Q: An arginine sits near two aspartates on a loop of the target, UPF0301 protein DES40_2063 from Robiginitomaculaceae. How does this nanobody meet it?

Target: MTIRPPNTKTQTAYFSGRFLLATPAMGDPRFSDALIYICSHDASGAMGIIINKSKSGLHLSDLLDQIGVEGDIRVADTPVLNGGPVDIDRGFVLHSADYFKDDTSLKLSDTLTLTSTKDILQALVEEEAPKKAMLAIGYSGWGPKQLETEIADNAWLVVDVDEGIIFNADLDMKKNQALKALGVSPEALSFIGGRA

Starting nanobody: ELQLVESGGGLVQAGGSLTVSCAASGFSLFIYDVGWSRQAPGKERELVAAIGLLGRIKYADTVKGRFTISRDNAKNTLYLQMNSLKPEDTAMYYCAKINQTFFGVSYYWGQGTQVTVSG

This is the structural model for those sequences.
């Protein structure tokens, strides 16, 4: 007979599908002023994409030219995002749900899909292109309990904004949209984070 | 420095089961694509199982239904549970960190652990 240990459960809020805004308490300068979409969060950790920082001023067409994709893009020529410091040569496309490939696409919500293989880059110049797309290079990662701890230490604020903010080509305005959704002035944010 | 150390290989009879494991250091398994490849004598190395970023799992057709890849992110360890083993599964099994870019795929391999299926 196997004796099972007592069932002790810690209720933990997970933030998949949520947006996080960095506060001044976030000590890592790579995340200063970052607005992050959390793609996945569970007991094993989290993965997210910074949606308000440009990768070297590149636009989608510039990247497609660099990697040798021929043809004119069929989506808005949006800025390429600096998605975070992990795996800085790996790309992801956050896009509308009208494009999906069984092996390579992950449904994040009813309206948002993530595809990380080269095949979508070719699709961006073809009739099957999704209506909306935002390409990120690199991503953000958290180990077990790390994101929960950072939120508890006020390094991040959870923000309820419309998911469509991801596709806004005006990257600088995304932080203002997040602050507006919180009802917090930029000055108030400094006081929240500056208590460290 | 990246390190991948495989263990748990050995001799097993056809129809049997074996679990191999891979301890990773220098990176977190959770936030990268990782997997298992094998190389049988006289054959090319083939990817048999992988866990992608965000947890998507893929298997080679030759092992689907018999092999199970899993990971324990707290221990930073990758596992391959192999059931219903066949002599054709005899190979050196390698743990891999898989680096996908828009320009191609590259691998960082461990030293491997030998699995031999008799009968």
């Amino acid at each position: 007979m196997t004796i099972r240990p007592p069932n002790t459960k810690t209720q933990t809020a997970y933030f998949s599908g949520r947006f996080l805004l960095a506060t001044p308490a976030m000590g890592d300068p790579r995340f200063s002023d970052a607005l992050i979409y959390i793609c996945s969060h569970d007991a094993s950790g989290a993965m997210g994409i910074i949606i308000n920082k440009s990768k070297s001023g590149l636009h989608l067409s510039d990247l497609l030219d660099q990697i040798g994709v021929e043809g004119d893009i069929r989506v808005a020529d949006t800025p390429v995002l600096n998605g975070g410091p992990v795996d800085i040569d790996r790309g992801f496309v956050l896009h509308s749900a009208d494009y999906f490939k069984d092996d390579t696409s992950l449904k994040l919500s009813d309206t948002l899909t993530l595809t990380s293989t080269k095949d979508i880059l070719q699709a961006l110049v073809e009739e099957e292109a999704p209506k909306k797309a935002m390409l990120a290079i690199g991503y953000s990662g958290w180990g077990p309990k790390q994101l929960e701890t950072e939120i508890a230490d006020n390094a991040w604020l959870v923000v309820d904004v419309d998911e469509g903010i991801i596709f806004n080509a005006d990257l600088d305005m995304k932080k203002n949209q997040a602050l507006k959704a919180l009802g917090v002035s930029p000055e108030a944010l400094s006081f929240i984070g500056g208590r460290a | 420095e990246l390190q991948l150390v495989e263990s748990g290989g050995g001799l097993v009879q056809a129809g049997g089961s074996l679990t191999v494991s891979c301890a990773a250091s220098g990176f977190s398994l959770f936030i990268y694509d990782v997997g298992w490849s094998r190389q049988a004598p006289g054959k090319e190395r083939e990817l048999v199982a992988a866990i992608g970023l965000l947890g998507r799992i893929k298997y080679a057709d030759t092992v689907k239904g018999r092999f199970t890849i899993s990971r324990d992110n707290a221990k930073n360890t990758l596992y391959l549970q192999m059931n219903s083993l066949k002599p054709e599964d005899t190979a050196m099994y390698y743990c891999a960190k898989i680096n996908q870019t828009f320009f191609g795929v590259s691998y960082y391999w461990g030293q491997g652990t030998q699995v031999t299926v008799s009968g």

A: Every structure and outcome here is computed, not measured. Numbering each chain sequentially, that is target Arg90, salt-bridged to Asp33 in the binder's CDR1. Binder Ile31 rests on target Val86 and Gly141, while CDR2 and CDR3 cover largely hydrophobic patches.

Q: Ile31Asp with Phe103Ile: keep or toss?

A: Toss; predicted binding worsens sharply. Ile31 has that packing plus a backbone hydrogen bond to target Tyr139, and Phe103 leans on target Ile67. The mutant cannot be placed reliably, and neither mutation can be blamed alone.

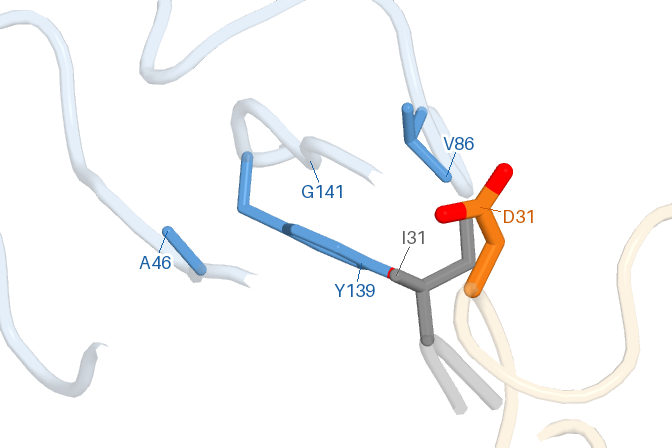
Ile31Asp near target Val86, Tyr139 and Gly141, with the old side chain gray, the new one orange and target residues blue. These views use one predicted model apiece and draw its polar contacts as dashes; the discussion ignores those that don't recur across predictions.

Q: What do Asp33Glu and Phe102Val do to the interaction?

A: They are predicted to loosen it greatly. The new geometry is uncertain, but glutamate lengthens the salt-bridging side chain, and valine may be too small to replace CDR3's Phe102 against target Gly91, Leu121, Leu135 and Ile137.

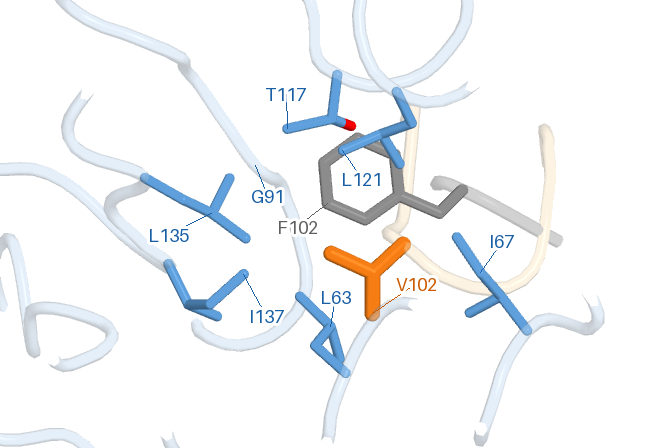
Phe102Val among target Gly91, Leu121, Leu135 and Ile137.

Q: Does Phe102Gln alone damage binding?

A: It does; modelled binding suffers. No dependable arrangement emerges, though a polar amide presumably suits that greasy pocket poorly.

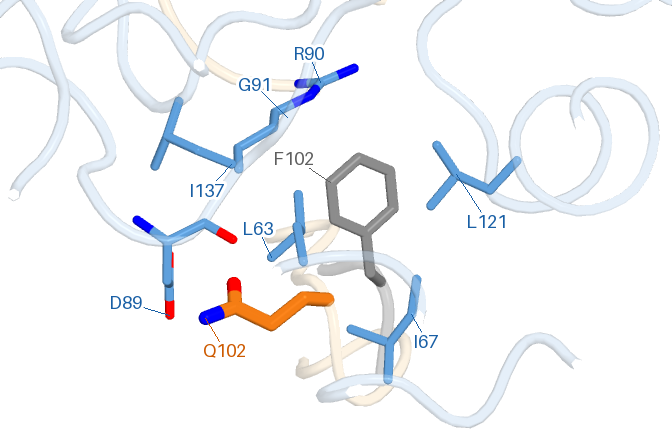
Phe102Gln overlaid on the earlier pose, near target Gly91, Leu121 and Ile137.

Q: Would Leu53Asp hurt the binder's grip?

A: Yes, it is expected to weaken binding severely. Leu53 in CDR2 lies against target Met47, Phe92 and Tyr139. Aspartate's placement is unresolved, but burying a charge there would probably be costly.

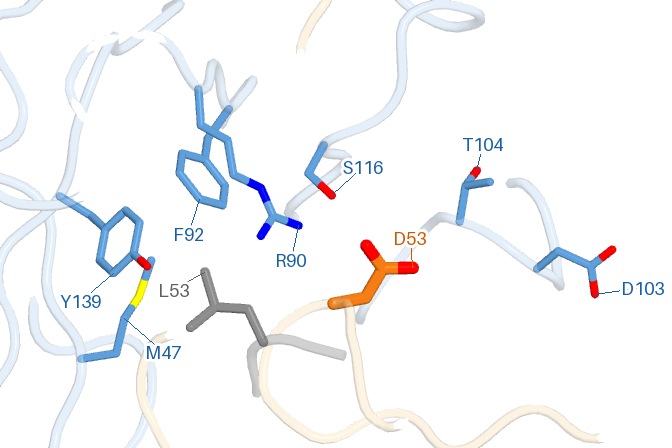
Leu53Asp overlaid on the earlier pose, near target Met47, Phe92 and Tyr139.

Q: Leu53Glu with Phe102Leu: keep or toss?

A: Toss; predicted binding falls steeply. One hydrophobic contact gains a charge and the other loses its ring. Either could be responsible, and the modelled complex is too uncertain to show new contacts.

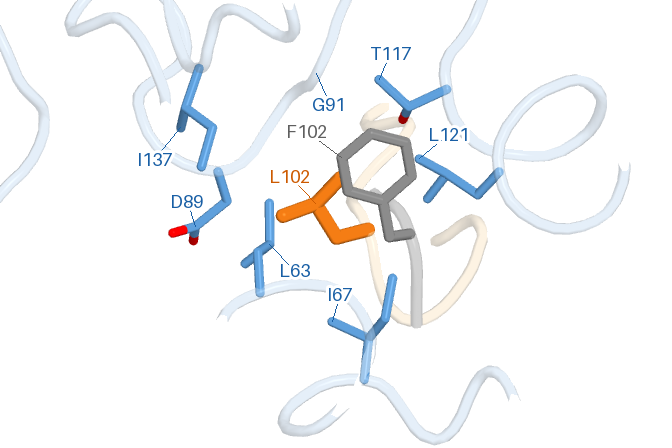
Phe102Leu beside target Gly91, Leu121 and Ile137.

Q: How does Gln100Gly affect the interaction?

A: It loosens it in the prediction. Gln100 in CDR3 only grazes target Arg90 and Thr117, and the mutant has no trustworthy placement, so contacts explain little. Glycine may make the loop too flexible.

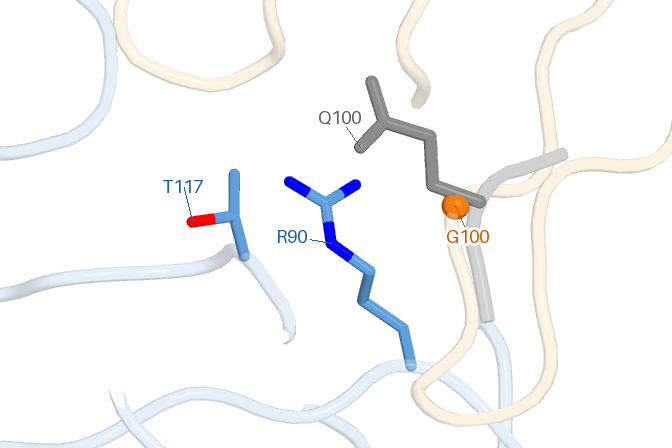
Gln100Gly beside target Arg90 and Thr117.

Q: Is Leu54Met damaging?

A: It isn't; predicted binding improves, and this mutant becomes the working design. Methionine in CDR2 keeps leucine's contacts with target Met47 and Leu106 and adds Cys39, Ser40 and Leu108, probably because its flexible chain reaches farther. Binder Arg56 also settles against target Leu106.

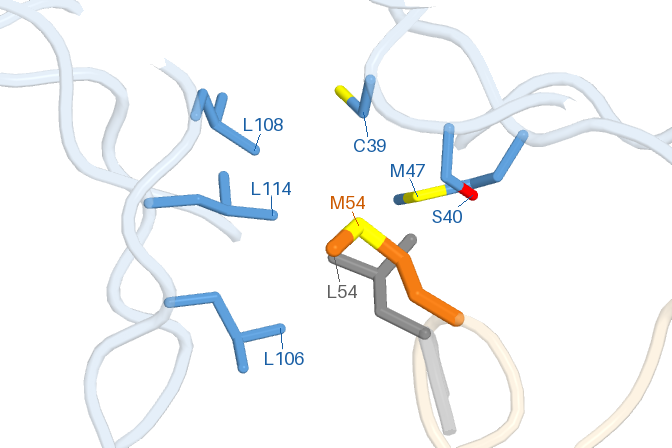
Leu54Met among target Cys39, Ser40, Met47, Leu106 and Leu108.

Q: Would Ser28Asn with Gln100Arg hurt the grip?

A: No, the predicted grip improves greatly, and both join the working design. In CDR1, Asn28 brushes target Gly143, where serine has no lasting contact. Arg100 trades glutamine's backbone hydrogen bond to target Arg90 for packing against it, despite their like charges. These contacts don't explain so large a gain or show which mutation earns it.

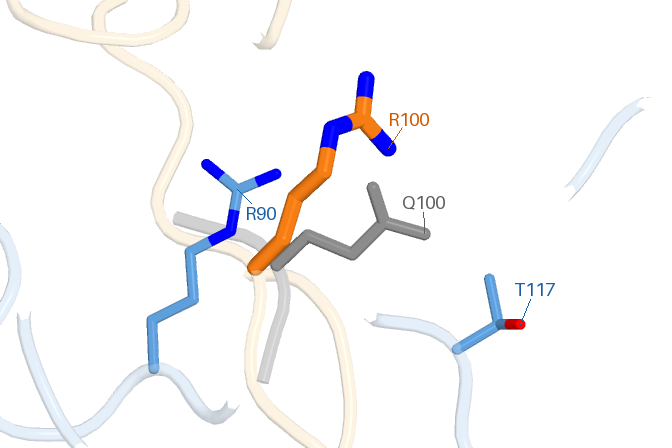
Gln100Arg beside target Arg90 and Thr117.

Q: Keep or toss Ile31Leu with Met54Leu?

A: Toss; computed binding worsens. Position 31 loses target Trp142, and position 54 loses target Ser40 and Leu108. New hydrogen bonds from binder Arg56 and Asn73 to the target backbone apparently don't compensate.

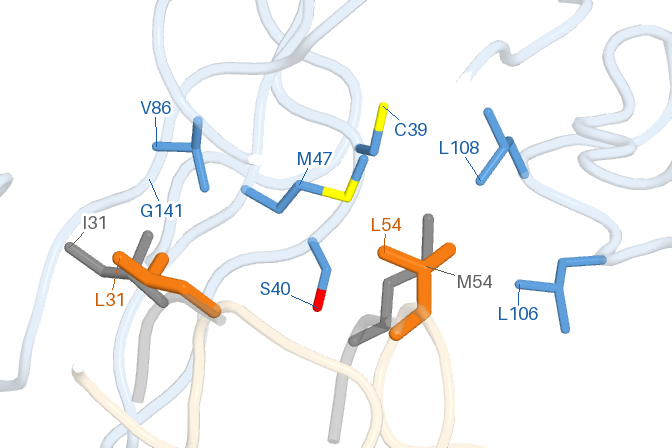
Met54Leu and Ile31Leu with target Met47, Val86, Leu106 and Gly141.

Q: What happens to the interaction with Phe30Trp and Phe103Tyr?

A: It loosens markedly in the model. Position 30 in CDR1 shifts from target Ser44 and Pro144 to Gly45, Trp142 and Gly143, while binder Ile31 loses Trp142, perhaps crowded out. Tyr103 merely skims target Gln66 and Ile67, giving up phenylalanine's packing. Either change could matter.

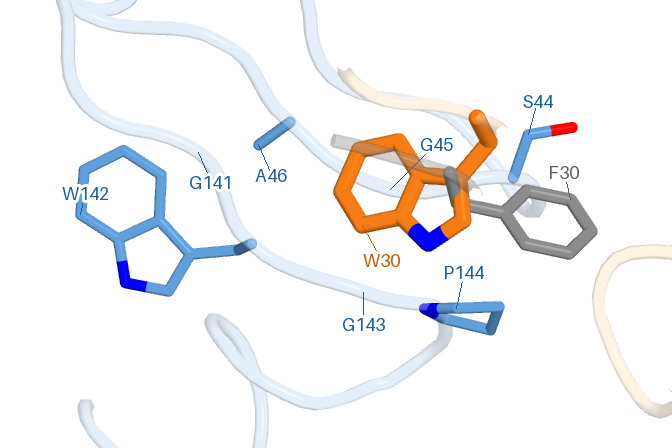
Phe30Trp near target Ser44, Gly45, Trp142 and Pro144.

Q: Does Ile31Asn damage binding?

A: It does; predicted binding suffers. Asparagine keeps target Val86 and the backbone bond to Tyr139 but loses Gly141 and Trp142, and binder Phe30 shifts. That bond alone seems insufficient without the hydrophobic packing.

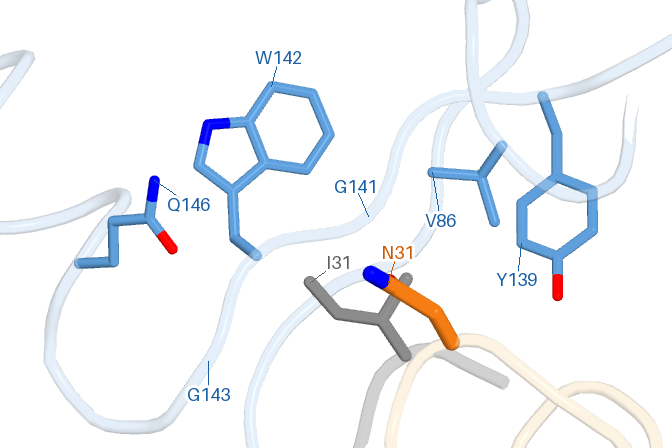
Ile31Asn near target Val86, Tyr139, Gly141 and Trp142.

Q: Would Ile31Phe hurt the grip?

A: Yes, weaker binding is predicted. The ring retains isoleucine's contacts and adds target Gly143, but binder Phe30 loses target Pro144 and binder Leu53 loses target Arg90. Extra bulk may disturb the wider fit.

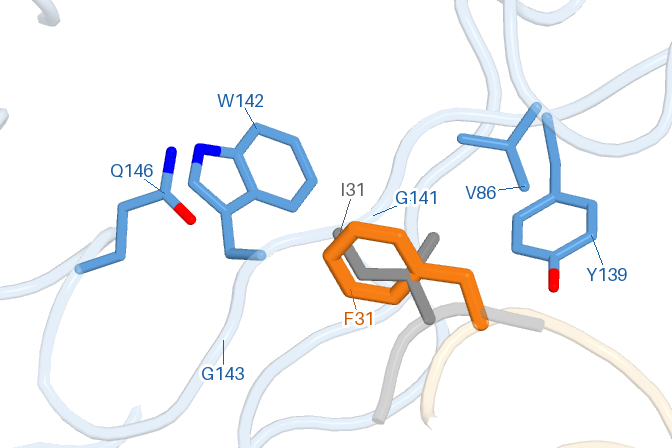
Ile31Phe near target Val86, Trp142 and Gly143.

Q: Met54Leu with Phe102Trp: keep or toss?

A: Either; predicted binding is about the same, so the working design stands. Phe102 touches target Gly91, Thr117 and Leu121. Tryptophan drops Thr117 but adds Leu63, Ile67, Phe92, Val93, Lys118 and Leu135, plus a hydrogen bond to the Ser116 backbone. Leu54 loses target Leu108. Since leucine is the poorer choice there, a gain and a loss may cancel.

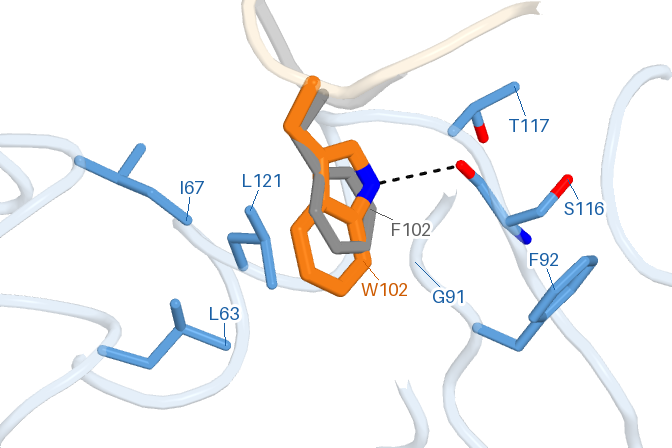
Phe102Trp among target Leu63, Ile67, Phe92 and Ser116.

Q: What do Asn99His and Arg100Thr do to the interaction?

A: Nothing notable; the modelled interaction holds, and neither is adopted. His99 in CDR3 preserves the hydrogen bond to target Asp89 and adds one to Asp87. Thr100 removes the like charge beside target Arg90 but hardly reaches it, possibly an even trade.

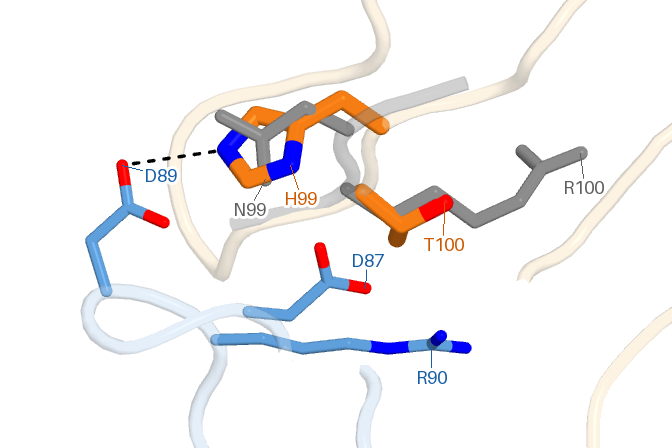
Asn99His and Arg100Thr beside target Asp87, Asp89 and Arg90.

Q: Do Arg56Tyr and Asn99Ser damage binding?

A: They do; computed binding suffers badly. Tyr56 in CDR2 gives up target Leu106 and finds no stable partner. Ser99, perhaps too short, loses the hydrogen bond to target Asp89 and only grazes Asp87. Their effects can't be separated.

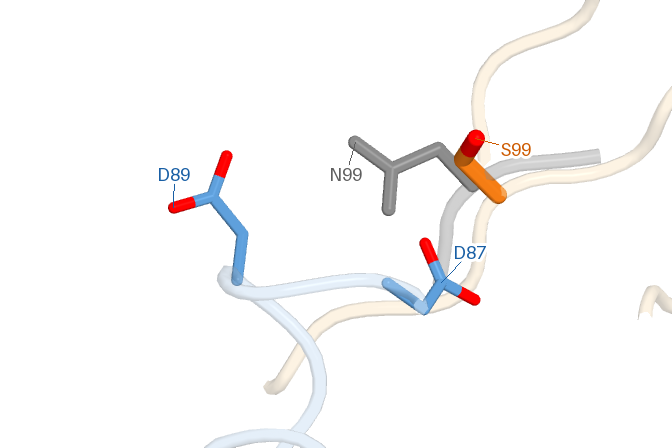
Asn99Ser beside target Asp87 and Asp89.

Q: Would Gly52Leu with Phe102Trp hurt the grip?

A: No, it is predicted to improve, and both enter the working design. Tryptophan again spreads through the pocket, here reaching target Ile137 too, and bonds to the Ser116 backbone, which phenylalanine's ring cannot do. Position 52 in CDR2 has no persistent target contact before or after. Tryptophan looks the likelier contributor, though leucine could help indirectly.

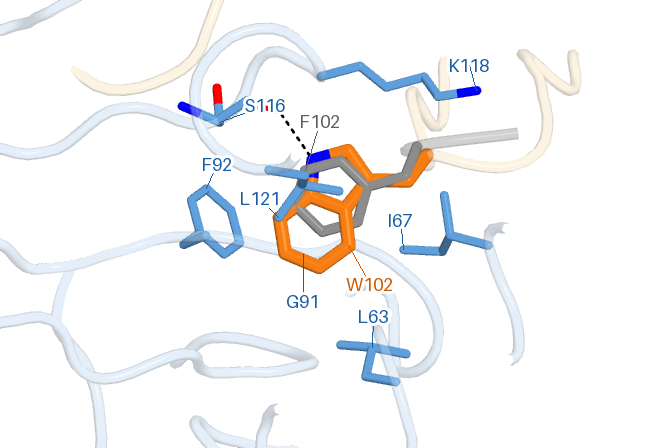
Phe102Trp among target Leu63, Phe92, Ser116, Lys118 and Leu121.

Q: Ile31Glu with Phe103Leu: keep or toss?

A: Toss; predicted binding is far weaker. Glu31 loses target Gly141 and Trp142, Leu103 leaves target Ile67, and binder Asn99 parts from target Asp87 and Asp89. Lost packing in both loops may contribute.

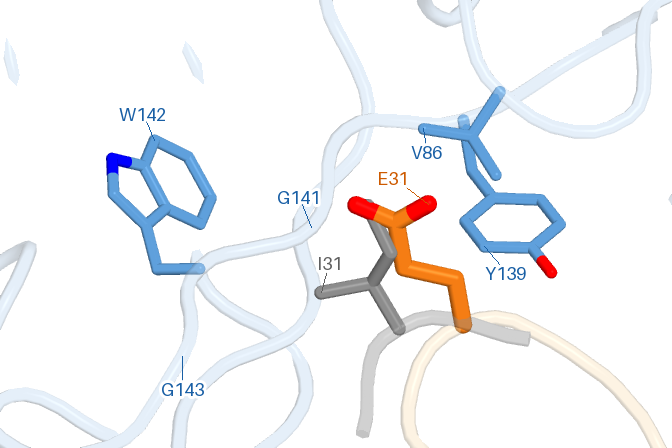
Ile31Glu near target Val86, Tyr139, Gly141 and Trp142.

Q: Which design ranks highest overall?

A: The one carrying Ser28Asn, Gly52Leu, Leu54Met, Gln100Arg and Phe102Trp. Its interface is confidently modelled, and its predicted binding is far better than the start's.

Its sequence: ELQLVESGGGLVQAGGSLTVSCAASGFNLFIYDVGWSRQAPGKERELVAAILLMGRIKYADTVKGRFTISRDNAKNTLYLQMNSLKPEDTAMYYCAKINRTWFGVSYYWGQGTQVTVSG

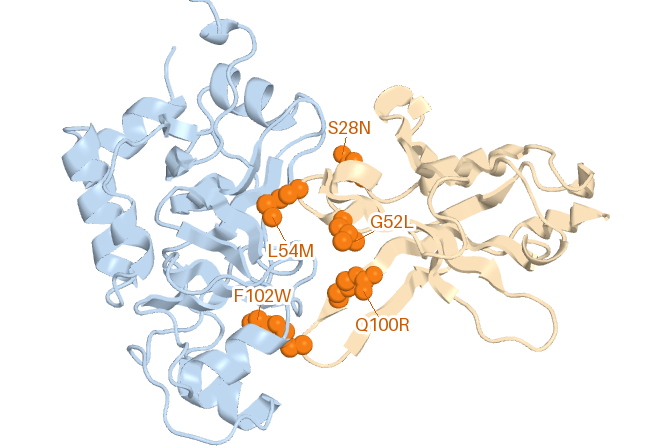
The whole complex, target pale blue and binder pale orange, with side chains that differ from the start as orange spheres.

Q: What does this target want from a binder?

A: The predictions favor well-fitted hydrophobic side chains: a large aromatic at binder position 102 for the pocket around target Leu121, methionine at 54, leucine at 53, and isoleucine at 31, where shape seems to matter too. At the target's charged loop, the best design pairs binder Asp33 with Arg90 and offers Asp89 a hydrogen-bond donor from position 99.

They disfavor an acid at 53, glutamine at 102, glycine at 100, and polar or bulkier residues at 31. Keeping binder Phe30, Asp33, Arg56 and Phe103, and not shrinking 99 or 102, also looks prudent, though that evidence comes only from paired mutations.